Biochemist: The surface in question is a patch of strands, loops and a little helix, rich in basic side chains, on the YbaK/aminoacyl-tRNA synthetase-associated domain-containing protein from Bacteria. An 84-residue minibinder is designed to cover it. Here are the two chains.
Target sequence: MNILQTKITQLFDENGVSYRLLPHTEPVFTVETAAAQRGVVKEEMVKSILMREKGGQKRYVMACVLGHTRLDHRAVRASLPENWKRLTFSRGEEITNITGYVQGAVAPLCLPDNVPVIFDEAIATCTNVNISSGDPMAGIELKPADLIRLANATLAPIVET
Starting design: GLSEDELEDVLDELRLDEYSAFDQVVVLVEAFGMSPSAALAAVIAREGPPFAIRLDLFKREYQAQYPGITDEDFAVVEEYKRRR

Folding the sequences together gives this model.
């Protein structure tokens, strides 16, 4: 019985999405510790990385890649409209201010409309994926097609080759 | 000296290469000539409260790993906490 309720679980319940909560015994801060706590492999974990423009107007983009892969900043920038500047990782406090999520619990769902979401293409080929629940004490497993749809994600090749 | 833009690039690359937060501090000091207090402050700003908490809890262990970081350099952890 699920007793954890977050804006993500509410979104899933309202949309009839099948999901499984993956409880943690403690908060997690690395891909390795999150995988161990969730009982999954990092090849199925989706890392959600909030990036921002350097200088000028500070726009944000959520880039998502599998836990075993390395994000390519230039590829993320290349997937955005031509007027976006170079990207960098957002600071920890910026992440909470923009997304409402706390560090360790960032997910690519329920984001402001002005934050585009880019998923690496490999995410779509997994059998299952997992993300943060929005609570540091649990992850959520679901089908990648549901995640892509609810995130309104654009697919692009954004991992380093 | 690293500009702010260059520092962001270095830190992004270290994070992508999965350096721990403390190893990022050591790289900034050793490879880029930053003072230990400035390197700590920069990585704390990027990582946020969890790293500041670990620095408090494991100060002696970190100093054993890298003796070039003094008690005075760790004062930046207290400054960060006061601002929050």
């Amino acid at each position: 019985m699920n007793i954890l309720q977050t804006k993500i679980t509410q979104l899933f319940d309202e949309n009839g999405v099948s999901y499984r909560l993956l409880p943690h015994t403690e908060p997690v801060f690395t891909v390795e510790t999150a995988a161990a706590q969730r009982g999954v492999v990092k090849e199925e974990m989706v890392k959600s990385i909030l990036m921002r423009e350097k200088g000028g107007q500070k726009r944000y983009v959520m880039a998502c890649v599998l836990g075993h892969t390395r994000l390519d900043h230039r590829a993320v920038r290349a997937s955005l409209p031509e007027n976006w500047k170079r990207l960098t990782f957002s600071r920890g406090e910026e992440i909470t201010n923009i997304t409402g999520y706390v560090q360790g619990a960032v997910a690519p769902l329920c984001l402001p409309d002005n934050v585009p979401v880019i998923f690496d293409e490999a995410i779509a080929t997994c059998t299952n994926v997992n993300i943060s629940s929005g609570d540091p004490m649990a992850g959520i497993e679901l089908k990648p097609a549901d995640l892509i749809r609810l995130a309104n994600a654009t697919l692009a090749p954004i991992v380093e080759t | 000296g690293l500009s702010e833009d260059e520092l962001e690039d270095v830190l992004d690359e270290l994070r992508l290469d999965e350096y721990s937060a403390f190893d990022q501090v050591v790289v900034l000091v050793e490879a880029f000539g930053m003072s230990p207090s400035a390197a700590l402050a920069a990585v704390i700003a990027r990582e946020g409260p969890p790293f500041a908490i670990r620095l408090d809890l494991f100060k002696r262990e970190y100093q054993a790993q890298y003796p070039g970081i003094t008690d005075e350099d760790f004062a930046v952890v207290e400054e960060y906490k006061r601002r929050r």
What meets what?

Structural biologist: The binder's helix 1 lines up acids against the target's basic residues: D5, E8 and D9 face R52, K54 and R86, while E13 and D17 face R70. Between them, D12 reaches H73, T88 and F89, and R15 and L16 rest against F89. Farther along the binder, R46 pairs backbone to backbone with G92, and R84 forms a salt bridge with E93. Keep in mind that nothing here comes from the bench: the structures and every effect on binding are a model's predictions.

Biochemist: First design, E18D/P50R. E18 sits in a loop with its negative charge close to the target's E32, and P50, in helix 4, rests against F29 and Q103. What is the expected binding outcome?

Structural biologist: Probably diminished binding, by a wide margin. The model no longer places the binder with confidence, so there are no new contacts to read. E18D keeps the like charge near E32, and P50R puts a charged side chain where a nonpolar one met F29, which may hurt. The two swaps can't be separated.

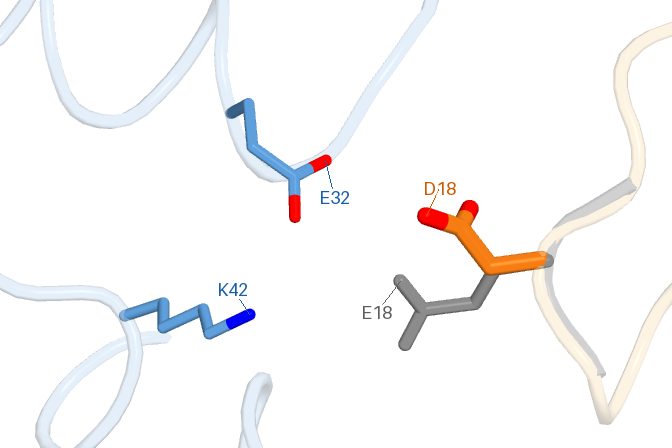
E18D near target residues E32 and K42, with the old side chain gray, the new one orange and the target blue; the variant is laid onto the earlier design's pose. Here and below, any dashes link polar atoms that lie close in one sampled model; the text goes by what most predictions agree on, which may be fewer bonds.

Biochemist: The parent sequence is still the starting design, then. Now D9Y/R15E, both in helix 1. D9 forms salt bridges with K54 and R86, and R15 lies along F89. Can you tell me, please, whether binding to the target gets worse or better?

Structural biologist: Worse, most likely, and much worse. Again the predicted docking is too uncertain to list contacts. Tyrosine has no negative charge to offer K54 and R86, a likely part of the loss, though R15E changes at the same time.

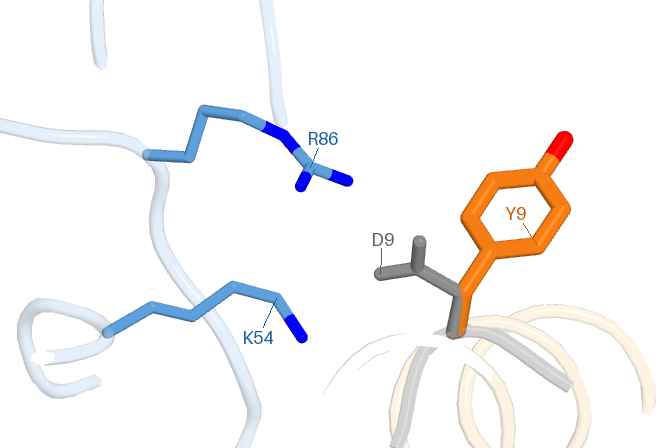
D9Y beside target residues K54 and R86, laid onto the earlier design's pose.

Biochemist: Same parent, with V26P/P49Q. V26, in helix 2, has no steady contact with the target, and P49, in helix 4, only grazes Q103. True or false: this pair would cost the binder some of its binding to the target?

Structural biologist: False; it is predicted to gain binding, and by a lot. Yet neither new side chain holds a steady contact. The change shows up at R46, which now hydrogen-bonds to T88 and lies against R91. The contacts don't say why swaps at 26 and 49 would do that, or which one matters. Both are carried forward, so the parent sequence now has P26 and Q49.

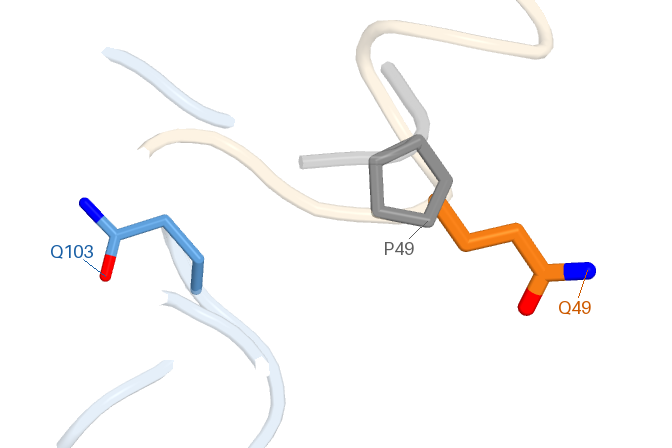
P49Q near target residue Q103.

Biochemist: On that new parent, E13K/E18L. E13, in helix 1, has a salt bridge with R70, and E18 is the loop acid near E32. What is the expected binding outcome?

Structural biologist: Probably diminished binding, and strongly so. The model finds no dependable placement. E13K sets a positive charge opposite the positive R70, so repulsion is a reasonable suspect. E18L removes the like charge near E32, but any benefit from that is not visible in this pairing.

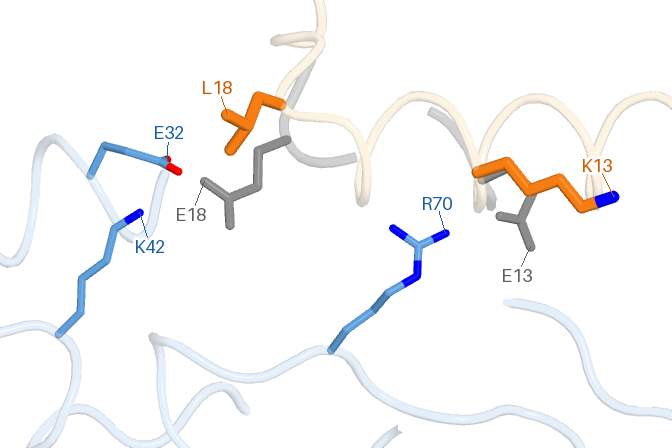
E18L and E13K near target residues E32, K42 and R70, laid onto the earlier design's pose.

Biochemist: The parent stays put. Next is L16K/D17V, neighbors in helix 1. L16 rests against R70 and F89 and its backbone hydrogen-bonds to R70; D17 has a salt bridge with R70. Does binding get worse or better?

Structural biologist: Worse, most likely, by a large step, with no trustworthy pose. The pair adds a positive charge and removes a negative one near R70, which probably works against binding. How the blame divides is unknown.

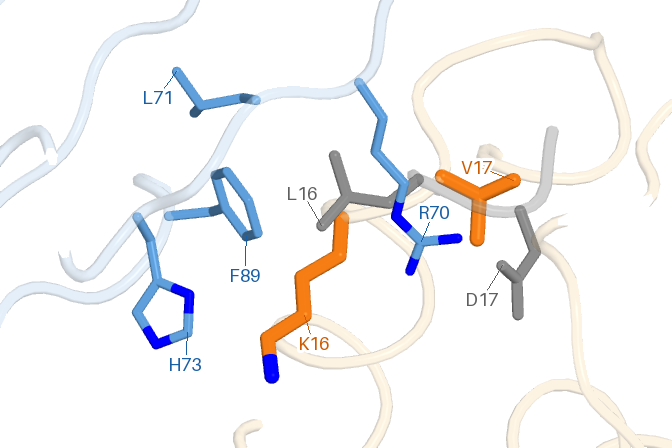
L16K and D17V near target residues R70, L71, H73 and F89.

Biochemist: Now the front of helix 1, with D5H/E8I. D5 forms salt bridges with K54 and R86, rests against K54 and also gives it a backbone hydrogen bond. E8 forms salt bridges with R52 and K54 and touches T88. True or false: these swaps would cost the binder some of its binding?

Structural biologist: True, binding is predicted to be lost, and heavily. The interface can't be read with any confidence afterward. Neither histidine nor isoleucine carries a negative charge, so the basic trio R52, K54 and R86 probably loses partners it favors.

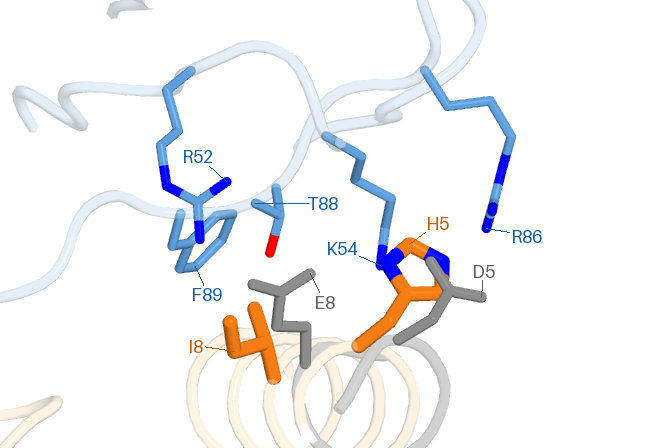
E8I and D5H near target residues R52, K54, R86, T88 and F89, laid onto the earlier design's pose.

Biochemist: D9 comes up again on the same parent, this time as D9W/L16W. D9 holds K54 and R86, and L16 covers R70 and F89. What is the expected binding outcome?

Structural biologist: Probably diminished binding, again by a wide margin and without a settled pose. As with tyrosine at 9, an aromatic ring replaces a charge that matched two basic residues. Tryptophan at 16 is also far bulkier than leucine, so either swap could contribute.

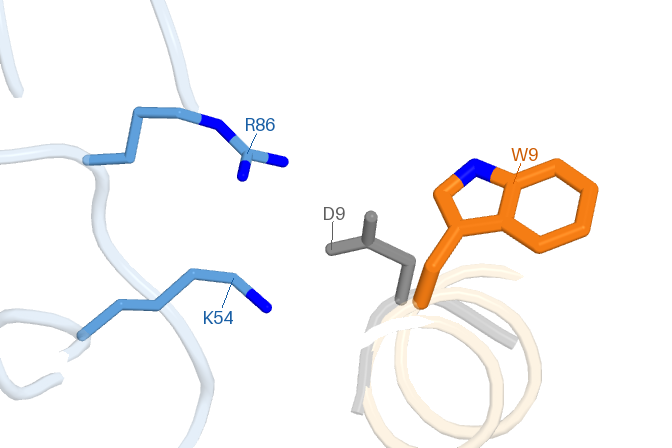
D9W beside target residues K54 and R86, laid onto the earlier design's pose.

Biochemist: A triple now: E4D/S20D/A45E. E4 in helix 1 and S20 in a loop have no steady contact, while A45, in helix 3, lightly meets R91 and G92. Can you tell me whether binding gets worse or better?

Structural biologist: Worse, most likely, though this is a plain loss rather than a collapse. E45 meets R91 and G92 as lightly as alanine did, and D4 and D20 touch nothing steadily. Elsewhere, L16 reaches H73 but gives up its backbone hydrogen bond to R70, while E47, through its backbone, and P50 pick up Q103. The lost bond may matter, but the contacts don't settle it.

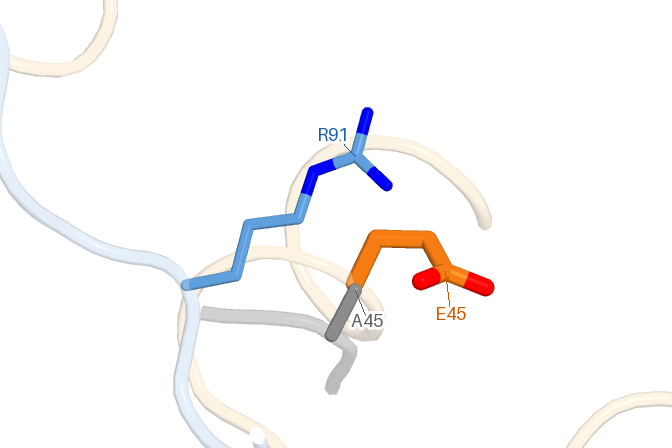
A45E near target residue R91.

Biochemist: So the parent still has P26 and Q49 as its only changes. Try E8A/E18L/R46M. E8 faces R52 and K54 and touches T88; E18 is near E32; R46 hydrogen-bonds to T88, lies on F89 and R91, and pairs through its backbone with G92. True or false: this would cost the binder some of its binding?

Structural biologist: True, predicted binding is lost, by a large amount, and the docked arrangement becomes unreliable. E8A removes a negative charge facing two basic residues, and R46M removes a side chain able to hydrogen-bond to T88. Both are plausible causes, and neither is isolated.

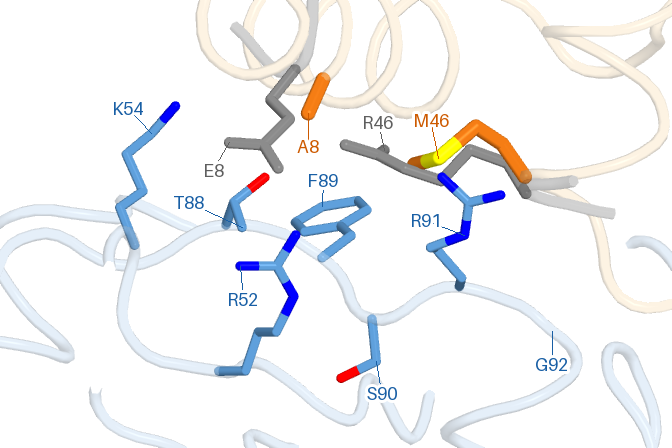
R46M and E8A near target residues R52, K54, T88, F89, S90, R91 and G92, laid onto the earlier design's pose.

Biochemist: Back to the middle of helix 1, with D12P/E13M/L16A. D12 hydrogen-bonds to H73, T88 and the backbone of F89, and lies against all three residues. E13 has its salt bridge with R70, and L16 covers R70 and F89. What is the expected binding outcome?

Structural biologist: Probably diminished binding, and severely. No usable pose comes back. Proline and methionine can't replace the charged, hydrogen-bonding side chains they displace, and alanine covers less surface than leucine. With three swaps together, that is as far as the inference goes.

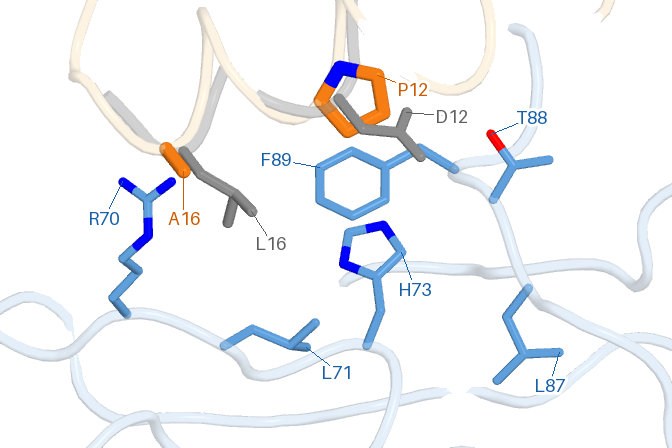
D12P and L16A near target residues R70, L71, H73, L87, T88 and F89, laid onto the earlier design's pose.

Biochemist: Another look at 16 and 17 on the same parent: L16Q/D17Y. L16 rests on R70 and F89, with its backbone hydrogen-bonded to R70, and D17 has the salt bridge with R70. Worse or better?

Structural biologist: Worse, most likely, and by a lot, but here the new contacts can be read. Q16 keeps the backbone hydrogen bond to R70, adds a side-chain hydrogen bond to the backbone of L71, and touches L71 and F89. Y17 lies against R70 without a salt bridge. E47 gains a backbone hydrogen bond to Q103, but R46 loses T88 and R91. The missing charge opposite R70 probably counts for more than the extra hydrogen bonds.

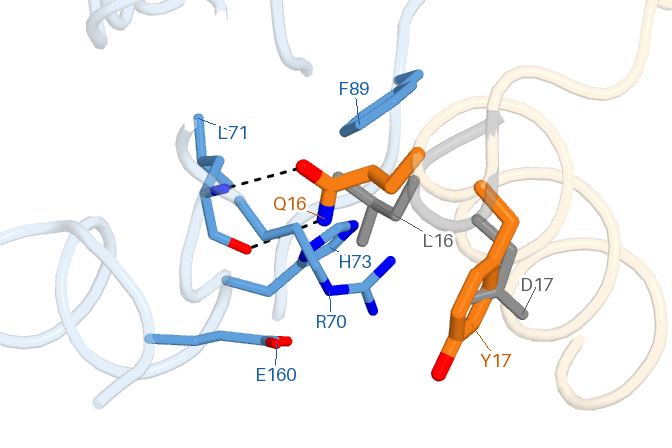
L16Q and D17Y near target residues R70, L71, H73, F89 and E160.

Biochemist: Next, D9S/R15M/L16M. D9 pairs with K54 and R86, R15 lies on F89, and L16 covers R70 and F89. True or false: this would cost the binder some of its binding?

Structural biologist: True, binding is predicted to drop sharply, with no firm placement. Serine is small and polar but uncharged, so K54 and R86 again lose an acid. L16M keeps a nonpolar side chain, but its own effect is hidden by the other two.

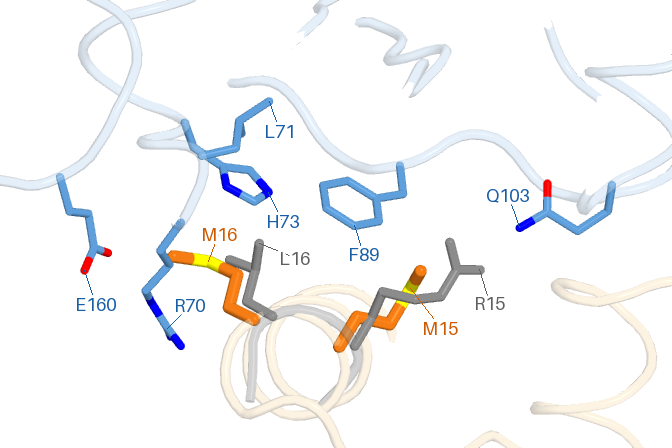
L16M and R15M near target residues R70, L71, H73, F89, Q103 and E160, laid onto the earlier design's pose.

Biochemist: Three acids at once: D12L/E13N/D17Q. D12 serves H73, T88 and F89, while E13 and D17 both hold R70. What is the expected binding outcome?

Structural biologist: Probably diminished binding, very much so, and the pose is lost to uncertainty. Asparagine and glutamine are polar but neutral, so R70 loses both of its negative partners. That likely hurts, alongside the loss of D12's hydrogen bonds.

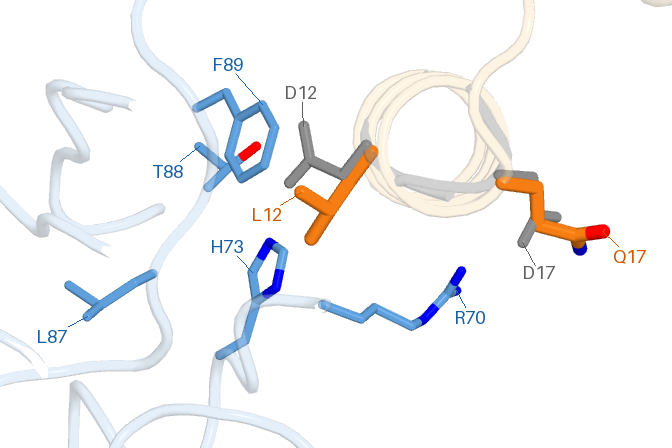
D12L and D17Q near target residues R70, H73, L87, T88 and F89, laid onto the earlier design's pose.

Biochemist: Now L16D/R46K, still on the parent with P26 and Q49. L16 rests on R70 and F89; R46 hydrogen-bonds to T88, lies on F89 and R91, and pairs with G92. Does binding get worse or better?

Structural biologist: Worse, most likely, by a large margin, and the model can't commit to a pose. L16D puts a charged side chain where a nonpolar one met F89, a plausible problem. R46K keeps the positive charge, and this design can't tell us how lysine does by itself.

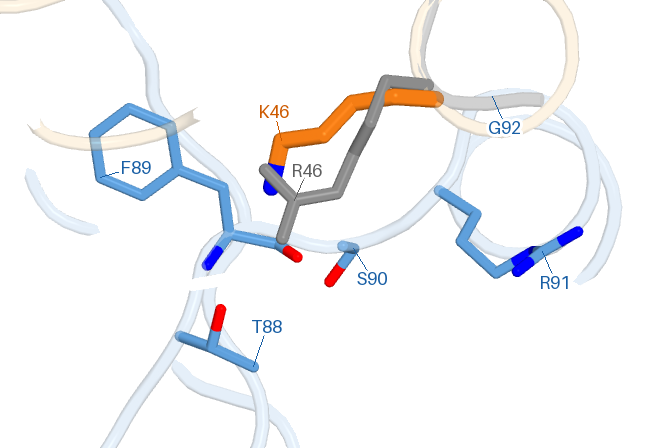
R46K near target residues T88, F89, S90, R91 and G92, laid onto the earlier design's pose.

Biochemist: Then V10A/E18Y/P50N. V10, in helix 1, has no steady contact, E18 is near E32, and P50 has no steady contact in this parent. True or false: this would cost the binder some of its binding?

Structural biologist: True, a large predicted loss, again without a dependable pose. The old contacts don't explain it: two of the three residues hold nothing steadily, and the third only sits near a like charge.

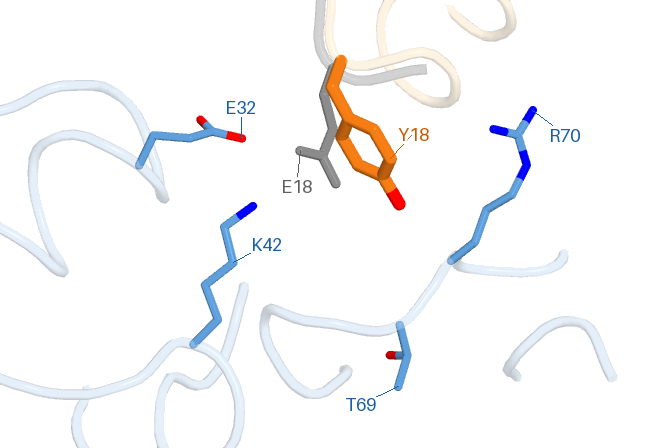
E18Y near target residues E32, K42, T69 and R70, laid onto the earlier design's pose.

Biochemist: Same parent, with E30A/A45E/R46K. E30, in helix 2, touches nothing steadily. A45 lightly meets R91 and G92, and R46 has T88, F89, R91 and G92. What is the expected binding outcome?

Structural biologist: Probably improved binding, a plain gain. K46 keeps the hydrogen bond to T88, the contact with F89 and the backbone pairing with G92. It adds a side-chain hydrogen bond to the backbone of F89 and leaves R91. E45 touches R91 only lightly, A30 touches nothing steadily, R84 forms a salt bridge with E93, and E8 loses T88. Lysine may suit this spot because it keeps a positive, hydrogen-bonding side chain without crowding the like-charged R91, but the three swaps arrive together. All three join the parent sequence.

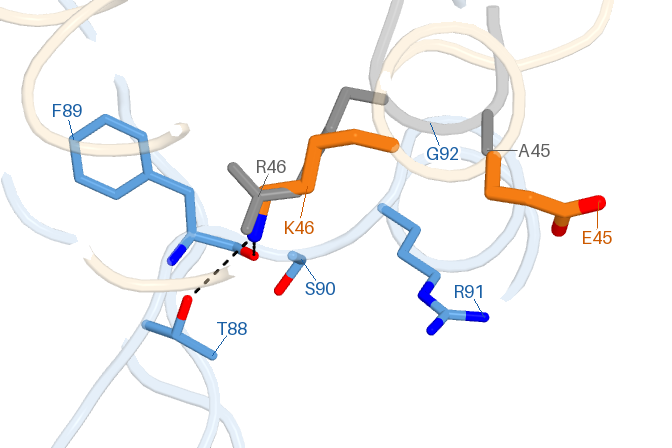
R46K and A45E near target residues T88, F89, S90, R91 and G92.

Biochemist: On this updated parent, D17S/K46R. D17 has the salt bridge with R70, and K46 has the contacts you just described. Worse or better?

Structural biologist: Worse, most likely, and far worse. S17 only brushes R70, and R46 keeps just the backbone pairing with G92. D12 loses H73, and L16 loses its contact with the R70 side chain. Serine has no charge to offer R70, a probable part of the loss; arginine's share can't be separated.

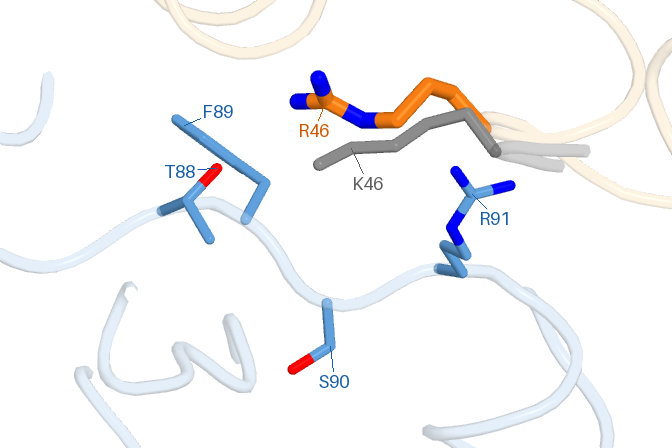
K46R near target residues T88, F89, S90 and R91.

Biochemist: That completes the swaps. Which design stands as the best?

Structural biologist: The parent that went into that last comparison. It has V26P, P49Q, E30A, A45E and R46K, and it is predicted to bind far better than the starting design.
Final design: GLSEDELEDVLDELRLDEYSAFDQVPVLVAAFGMSPSAALAAVIEKEGQPFAIRLDLFKREYQAQYPGITDEDFAVVEEYKRRR

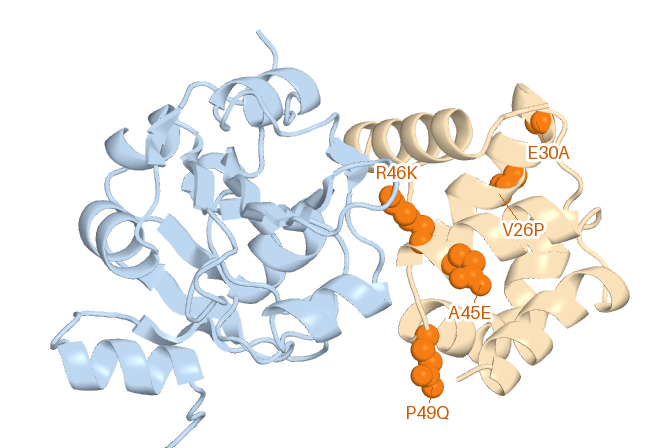
The whole final complex, target pale blue and binder pale orange, with the side chains that differ from the start as orange spheres.

Biochemist: So what does this target want from a binder?

Structural biologist: The predictions favor acids along helix 1. Positions 5, 8 and 9 answer R52, K54 and R86; 13 and 17 answer R70; 12 needs an acid that can hydrogen-bond around H73, T88 and F89. Every design that replaces one of these with a nonacidic residue is predicted far worse. Each does so in company, though, so no single acid's worth is measured, and trading aspartate for glutamate there is untested.

Biochemist: And the other positions?

Structural biologist: At 16, keep leucine against R70 and F89: lysine, aspartate, glutamine, alanine, methionine and tryptophan all appear in losing designs, never alone. R15, beside F89, is also best left, with the same doubt. At 46, favor a positive side chain that hydrogen-bonds near T88 and F89. Lysine is in the best design, but it also appears in a losing one with L16D. Keep R84 for E93.

Biochemist: What should a designer avoid?

Structural biologist: Avoid placing positive or neutral side chains opposite the target's basic residues, and don't assume that an added hydrogen bond or aromatic ring makes up for a lost charge. Be modest, too, about positions without clear contacts: V26P/P49Q helps as a pair for reasons the interface doesn't show, and A45E appears in one losing design and one winning one. Testing those swaps singly would teach the most.